User: The site on IalB, a protein from Pseudomonadota involved in pathogenesis, poses a mixed chemical problem. Greasy residues (F108, I110, L86, W116) lie among charged ones (D48, R84, E85, E112) and exposed strand edges. How can one small protein satisfy all of that? Here are the two chains, each numbered sequentially.
Target, IalB: MPLLAAPALMPLLMLAAQSAEDIVDGGDPPWRGQMQCTVTWNDTGGMDDAWTLAVASDTNNMKLAIAARATSADPKPLAKDETRELTPRKAKLEIAGMGGGEVEVTSFAIGEDRMWHDVPLGHVENLDKFPADFALSLTFENTKPMKVEMRDFVGARAYLKRCLDR
Starting binder: MKRRYVPVYVNVDGNDLLIIVDTKEGSLLLVDKDKKIRYYSDAEAAINSLLPPELARKVFDEVDENA

Structure prediction before any mutation:
């Protein structure tokens, strides 16, 4: 397409190709990447309020892990040397601007008053379907919703894609 | 801020495992691919026992970076 002004097209493509990677060169993103191809967000208000997007290496399915405050209805922590089998629970997953649905969530206690929830988000191909910033809400039957903000998801998914291609 | 509970996703012999280290208590939860979870009171000993040496070193580095 010669009228795309080839000189301008090349610089624009180079800028577009670099924008996601270069966004974090001069500052701290609202997430942190790890070598196991994970991205973790932290709530600025709490020491243990974090959520991690991770990719299973064999299936390329994604899980969002949410650390949340336990309630009296939640399981107790494991005792020393205990082994426990985990049974998924049904929850309503809502993603702002994309609607919601029922998911099966694997949950367990990680401390005295903290729960860990693994929320399935489907195959890594779904990364490009999410907005640049979005809220995610998870609600178990008879509980208050848990809400997390997936800030700078453009940068986060670009990191995950680079990590997966290694 | 530092994280008390540091998750590390590892693959051992083709199996995806989740390790969650409690940096305050020095303990570890292991979640295997069959959704079984086990508590270890000594995270350092557990990591050295469960993982090959090269992977164990990477896990210790990851925990130190995030704790």
């Amino acid at each position: 397409m010669p009228l795309l002004a080839a000189p301008a097209l090349m610089p624009l493509l180079m800028l577009a190709a670099q924008s996601a990677e270069d966004i974090v060169d001069g500052g701290d993103p609202p997430w942190r990447g790890q070598m196991q191809c994970t991205v973790t967000w932290n709530d600025t208000g709490g020491m243990d309020d974090a959520w991690t997007l991770a990719v299973a290496s064999d299936t390329n399915n994604m899980k969002l892990a949410i650390a949340a405050r336990a309630t009296s209805a939640d399981p107790k922590p494991l005792a020393k040397d205990e082994t426990r089998e985990l049974t998924p629970r049904k929850a309503k997953l809502e993603i702002a601007g994309m609607g919601g649905g029922e998911v099966e969530v694997t949950s367990f206690a990680i401390g005295e008053d903290r729960m860990w929830h693994d929320v399935p988000l489907g195959h890594v191909e779904n990364l490009d379907k999410f907005p640049a910033d979005f809220a995610l809400s998870l609600t178990f039957e008879n509980t208050k919703p848990m809400k997390v903000e997936m800030r700078d998801f453009v940068g986060a998914r670009a990191y995950l894609k680079r990590c997966l291609d290694r | 801020m530092k994280r008390r509970y540091v998750p590390v996703y590892v693959n051992v012999d083709g199996n995806d495992l989740l390790i969650i280290v409690d940096t305050k208590e020095g303990s570890l939860l292991l979640v295997d691919k069959d959704k079984k979870i086990r508590y270890y009171s000594d995270a350092e000993a557990a990591i050295n026992s469960l993982l090959p040496p090269e992977l164990a070193r990477k896990v210790f580095d990851e925990v130190d970076e995030n704790a």

Advisor: By testing substitutions against the best design so far, the reference. Everything said here about structure and binding is a computational inference, not an observation. At the start, binder strands 1 to 4 cover the target's greasy centre, I37 and Y39 on strand 4 pair through their backbones with target R84 and E82, and helix 2 lies near target Q34 and M35.

User: Take the mutant Y5E, V8I, L29I, K35M. On strand 1, Y5 packs against target D48, I110, G111 and R114, while V8 has no steady contact. L29, on strand 3, covers target F108 and I110. K35, on strand 4, pairs by backbone with target L86. Which way does binding go?

Advisor: It is predicted to deteriorate, so the reference stays. E5 gains a salt bridge with target R114 but keeps only I110 of the old packing. I8 reaches target M35, I29 holds the same contacts as L29, and the binder's new M35 adds packing on target L86 and T106. Losing the broad aromatic contact at position 5 may outweigh the gains, though the four changes can't be separated.

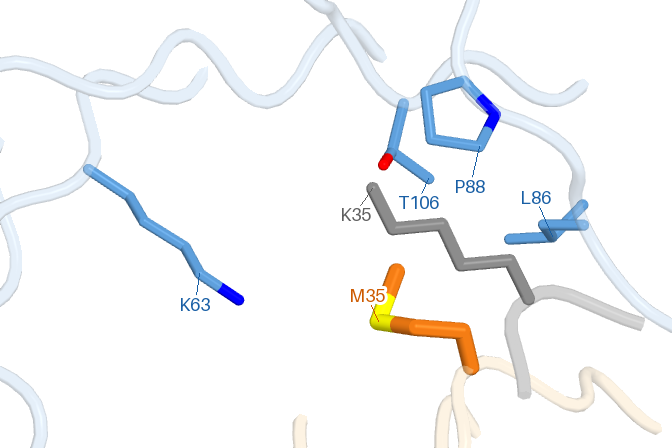
Close-up of K35M, with the old side chain gray, the new one orange, and target residues K63, L86, P88 and T106 blue. These views use one predicted model apiece and draw its polar contacts as dashes; only those that persist from model to model count as bonds in the text.

User: Next, R4V with R38E. R4, in the N-terminal loop, bonds through its backbone to target D48. R38, on strand 4, skims target L78, D81, E82 and T83. Does this leave binding unchanged?

Advisor: No, the model has it going down, and the reference is kept. V4 retains the backbone bond, and E38 settles on target T83. A likely factor is charge: E38 puts a negative group near the target's acidic D81 and E82, where R38 was positive.

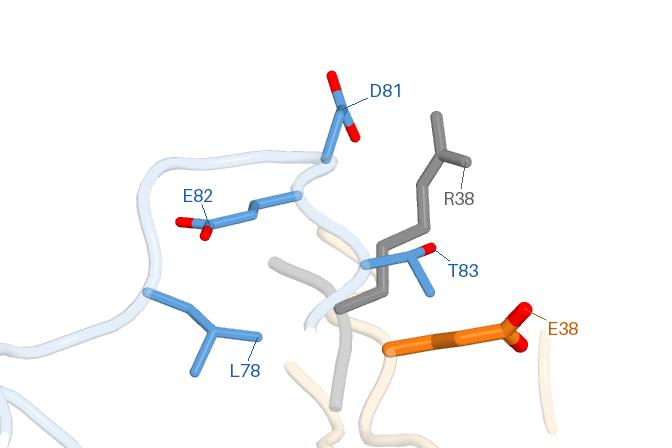
Close-up of R38E beside target residues L78, D81, E82 and T83.

User: What about M1Q, R4Y, L18Y and R38Y together? M1 only brushes target M47, R4 and R38 are as before, and L18, on strand 2, packs on target W116. Is binding diminished?

Advisor: Yes, heavily, by prediction, and the reference stands. Yet contacts are added: Y18 touches target F108, W116 and D118 and hydrogen-bonds to D118, Y4 packs on target M47, and Y38 packs on T83. Q1 still only grazes the target. These contacts don't explain the drop; more aromatic surface evidently isn't enough.

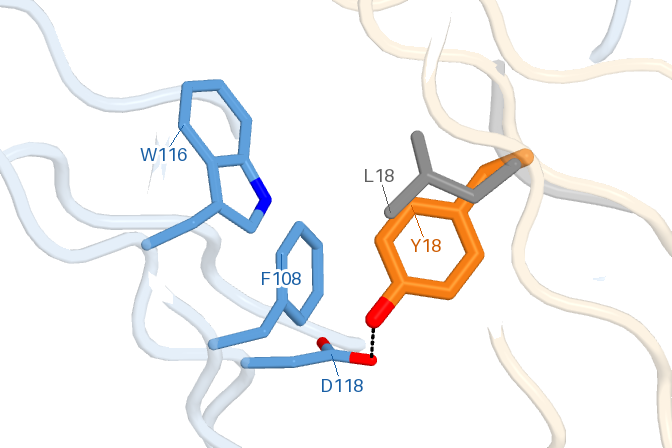
Close-up of L18Y near target residues F108, W116 and D118, with the old binder laid onto the new pose.

User: Then R3Y with E62D. R3, in the loop, lightly touches a patch including target Q34, T40, M47 and D48. E62, on helix 2, hydrogen-bonds to target Q34. Which direction?

Advisor: Downward, according to the predictions, so neither substitution is carried forward. Y3 packs on target T40, N42 and A50, and D62 keeps the bond to Q34. Meanwhile the binder's Y5 loses its packing on target D48. One possible reason is that R3's positive charge, close to acidic D48, is gone.

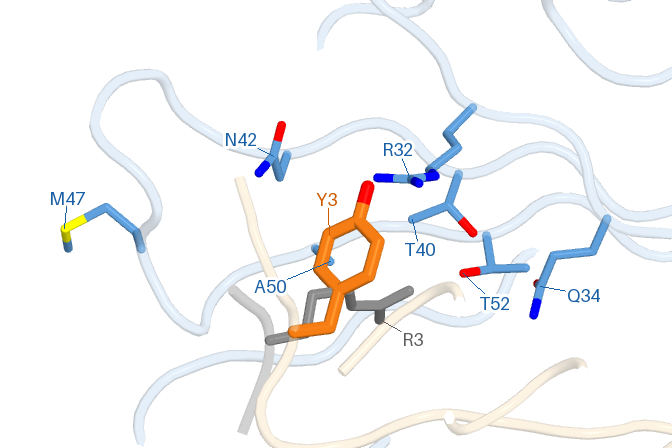
Close-up of R3Y with target residues R32, Q34, T40, N42, M47, A50 and T52.

User: Now Y5S with K58R. Y5 still packs on target D48, I110, G111 and R114, and K58, on helix 2, packs on target M35. Does binding stay the same?

Advisor: No, it is expected to go up, and this mutant becomes the reference. S5 merely grazes target I110 and G111, while R58 stays on M35. The gains are elsewhere: the binder's R4 and K24 both form salt bridges with target E112. That new charge pairing may more than repay the lost tyrosine, though K58R could also contribute.

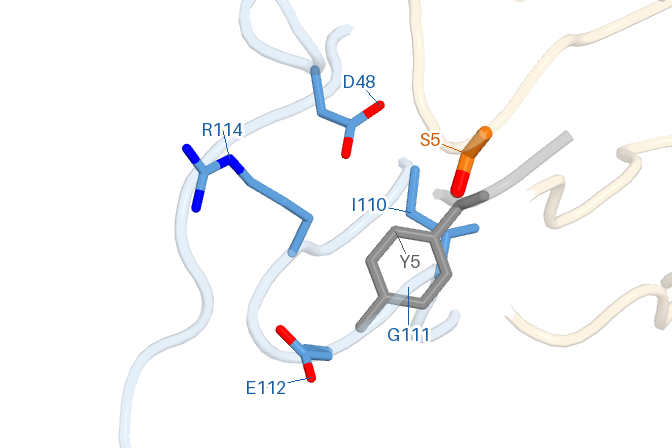
Close-up of Y5S with target residues D48, I110, G111, E112 and R114.

User: On that background, I37V and E62K. I37 packs on target L78, R84, L86 and F108 and pairs by backbone with R84. E62 now only skims target Q34. Is binding diminished?

Advisor: No, it is predicted to be enhanced, and both substitutions are carried forward. V37 keeps the backbone pairing and the packing on target L78, L86 and F108, giving up only the packing on R84. K62 touches as little as E62 did. Elsewhere, the binder's R3 forms a salt bridge with target D43, K35 packs on T106 and Y39 reaches D81. The new salt bridge may help, but neither substitution can be credited alone.

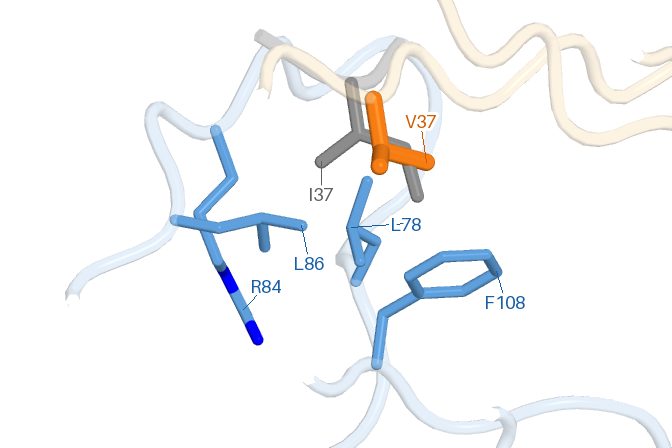
Close-up of I37V with target residues L78, R84, L86 and F108.

User: Consider M1L, R3K, K35Q and K62V. M1 brushes target T44 to G46, R3 holds the salt bridge with D43, K35 pairs by backbone with L86 and packs on T106, and K62 barely meets Q34. Which way?

Advisor: Binding improves in the predictions, and this mutant becomes the reference. L1 packs on target N42, and K3 trades its salt bridge for a hydrogen bond to N42. Q35 keeps both of K35's contacts without its charge, and V62 just grazes target M35. The binder's V10 also gains a backbone bond to target Q36. Firmer contact around N42 is a plausible reason, with four changes sharing the credit.

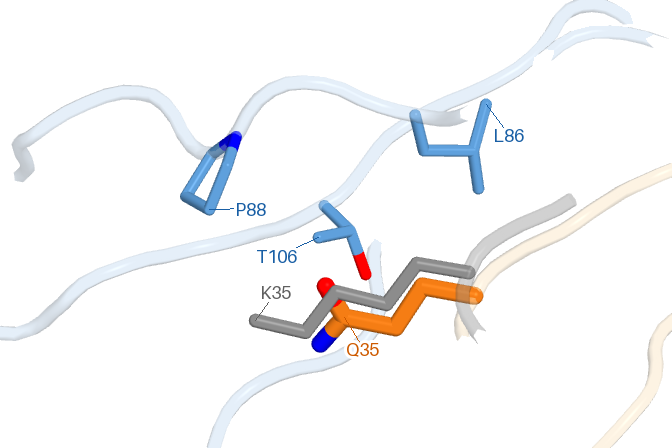
Close-up of K35Q with target residues L86, P88 and T106.

User: And L1M, R4P, V37A, L55Q? L1 packs on target N42. R4 packs on G111 and E112 and has the salt bridge with E112. V37 is on L78, L86 and F108, and L55, on helix 2, packs on G33. Is binding unchanged?

Advisor: No, it is predicted to fall a long way, and the reference is kept. The binder shifts in its modelled pose. M1 and Q55 have no steady contact, P4 loses the salt bridge, and A37 keeps its backbone pairing but packs only on target L86. Proline can't supply arginine's charge and alanine is smaller than valine, so both losses make sense, but their shares are unknown.

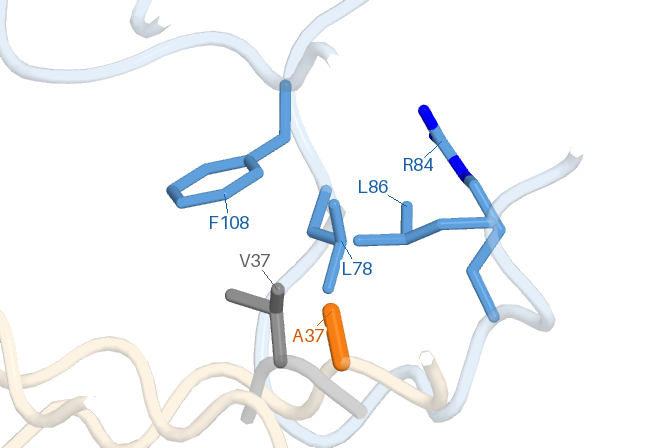
Close-up of V37A with target residues L78, R84, L86 and F108.

User: Try L1S, N11Y, I20V and D22S. L1 is on target N42, N11 on strand 1 pairs by backbone with Q34, I20 on strand 2 packs on F108, I110 and W116, and D22 skims G111. Is binding diminished?

Advisor: Yes, by a wide margin in the model, so the reference remains. S1 only grazes the target. Y11 packs on target S57 and D58 but loses the backbone pairing with Q34. V20 keeps F108 alone, and S22 has no steady contact. The binder's R4 swaps its E112 salt bridge for one with D113. Less greasy contact from the smaller V20 may be part of the cause.

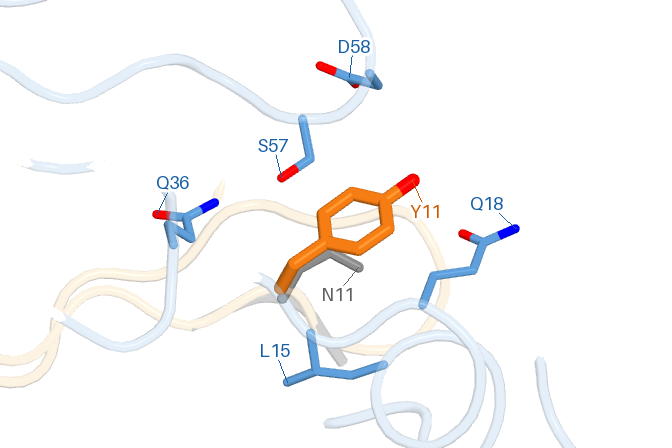
Close-up of N11Y near target residues L15, Q18, Q36, S57 and D58, with the old binder laid onto the new pose.

User: A gentler pair: L1I and V31I. L1 packs on target N42, and V31, on strand 3, on F108. Which direction?

Advisor: No real change is predicted, so the reference stays as it is. I1 still packs on N42 and I31 on F108. Similar greasy side chains making the same contacts would fit that result.

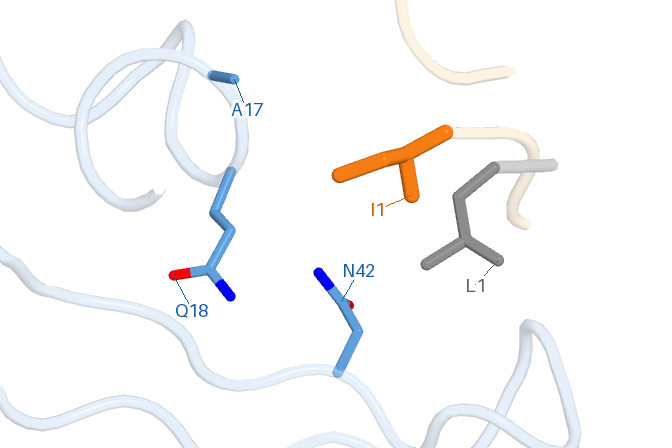
Close-up of L1I with target residues A17, Q18 and N42.

User: What of S5I with Q35K? S5 grazes target I110 and G111. Q35 pairs by backbone with L86 and packs on T106. Does binding hold steady?

Advisor: No, it is expected to go down, and the reference is retained. I5 touches no more than S5 did. K35 keeps the backbone pairing but loses T106, and the binder's L1 no longer packs on target N42. The greasy I5 seems to gain nothing here, though the drop can't be assigned to either substitution.

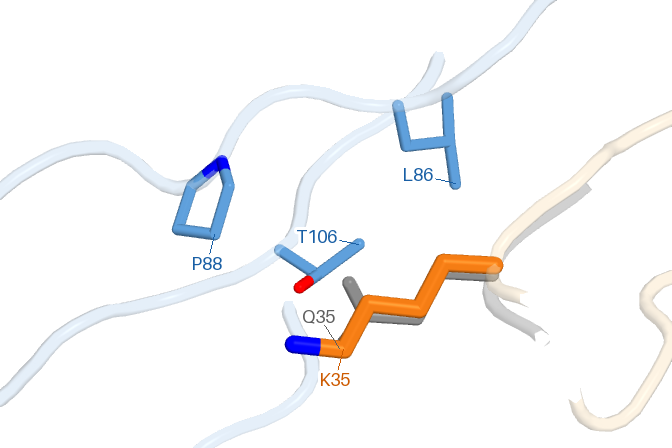
Close-up of Q35K with target residues L86, P88 and T106.

User: Then K24F and L29V. K24, in the loop after strand 2, has its salt bridge with target E112, and L29 packs on F108. Is binding diminished?

Advisor: Yes, severely, by prediction, and the reference holds. F24 finds no steady contact, while V29 packs on target F108 and I110. The pose shifts, and the binder's R4 loses its packing on G111 and E112. Phenylalanine carries no charge to pair with E112, a likely part of the loss.

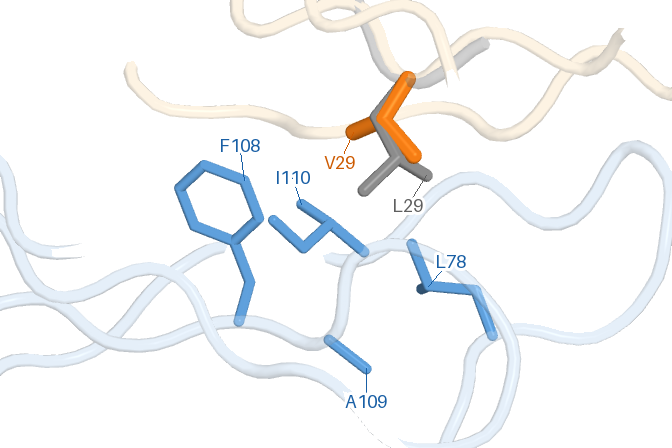
Close-up of L29V near target residues L78, F108, A109 and I110, with the old binder laid onto the new pose.

User: How about K2D, I20Y, K24R and K36Y? K2 has no steady contact, I20 covers target F108, I110 and W116, K24 pairs with E112, and K36, on strand 4, packs on E85. Which way?

Advisor: Binding is predicted to deteriorate greatly, so none of these is adopted. Y20 keeps only target W116. R24 loses the salt bridge despite keeping the charge, D2 still touches nothing steadily, and Y36 packs on T83 and E85. The pose shifts again. Tyrosine's bulk and polar hydroxyl may suit the greasy pocket poorly, but the other changes blur the picture.

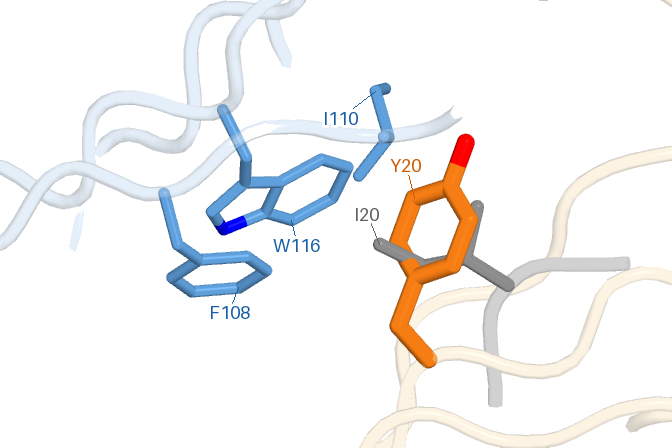
Close-up of I20Y with target residues F108, I110 and W116.

User: Next, V37P with Y39R. V37 sits on target L78, L86 and F108 and pairs by backbone with R84. Y39 packs on L78, A79, K80 and D81 and pairs by backbone with E82. Is binding unchanged?

Advisor: No, it drops sharply in the predictions, and the reference stays. P37 is modelled with V37's contacts plus packing on R84, so its contacts don't explain the fall. R39 keeps backbone pairing, but packs only on target L78. Losing the flat, aromatic tyrosine surface is one plausible cause.

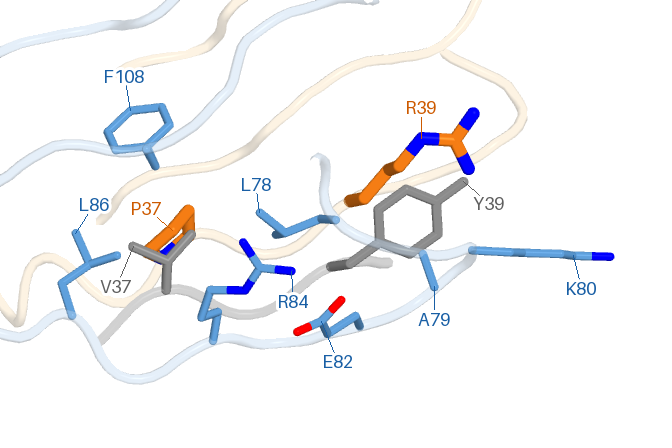
Close-up of V37P and Y39R with target residues L78, A79, K80, E82, R84, L86 and F108.

User: And N11A with L55F? N11 pairs by backbone with target Q34, and L55 packs on G33. Is binding diminished?

Advisor: Yes, strongly, by prediction, and the reference is unchanged. Oddly, A11 and F55 keep those very contacts. The losses are at a distance: the binder's L1 leaves target N42, and R4 no longer packs on G111 or E112. Nothing at the two substituted positions accounts for it.

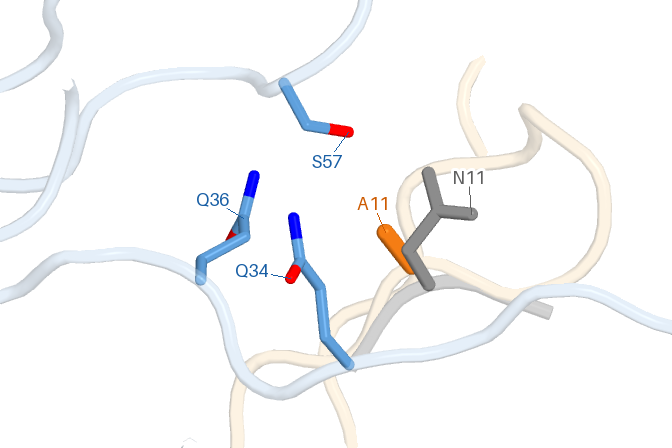
Close-up of N11A with target residues Q34, Q36 and S57.

User: Last question on strand 4: Q35K with V37P, where Q35 pairs with target L86 and packs on T106, and V37 has the contacts already described. Which direction?

Advisor: Far downward, the model suggests, so the reference is kept. The predicted complex is too uncertain for any new contacts to be read. Proline has no backbone N–H to offer and is generally a poor fit within a strand, which may contribute.

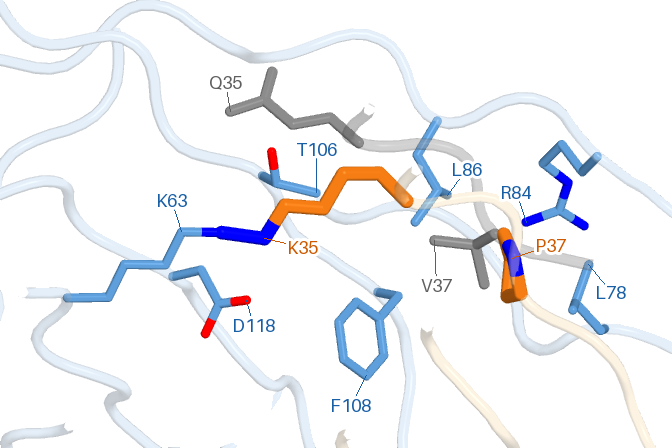
Close-up of V37P and Q35K with target residues K63, L78, R84, L86, T106, F108 and D118.

User: So which design is best overall, and what does this target want?

Advisor: The best is the mutant that brought in M1L, R3K, K35Q and K62V on top of Y5S, K58R and I37V. It is predicted to bind far better than the start.
Final binder: LKKRSVPVYVNVDGNDLLIIVDTKEGSLLLVDKDQKVRYYSDAEAAINSLLPPELARRVFDVVDENA

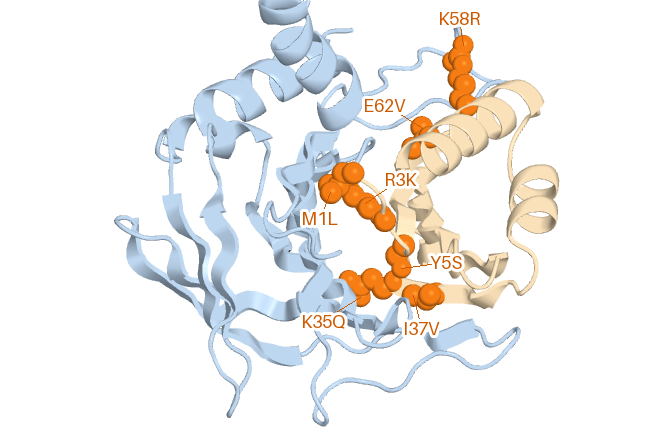
The whole final complex, with the target pale blue, the binder pale orange, and the side chains that differ from the start as orange spheres.

Advisor: The predictions favor a greasy core with charge at its rim. For the core, keep I20 against target F108, I110 and W116, L18 on W116, and L29 on F108; every mutant altering these fares worse. Position 31 accepts V or I. At 37, V looks best, while A and P appear only in mutants that fall far. Y39 deserves its aromatic ring.

At the rim, keep R4 and K24 facing target E112: V, Y or P at 4, and F or even R at 24, all come with losses. R38 suits its acidic surroundings better than E or Y seems to. At 35, uncharged Q is favored over K or M. At 5, small, polar S is favored over Y, E or I. Near target N42, L or I serves at position 1 and K at 3. Keep N11 and L55 too, though the contacts don't fully show why. Position 62 touches little and tolerates change.

Avoid proline in strand 4, polar or bulky replacements in the core, and added aromatics chosen only for more contact. Most substitutions were tested in groups, so these are leanings about positions, not proof for any single residue.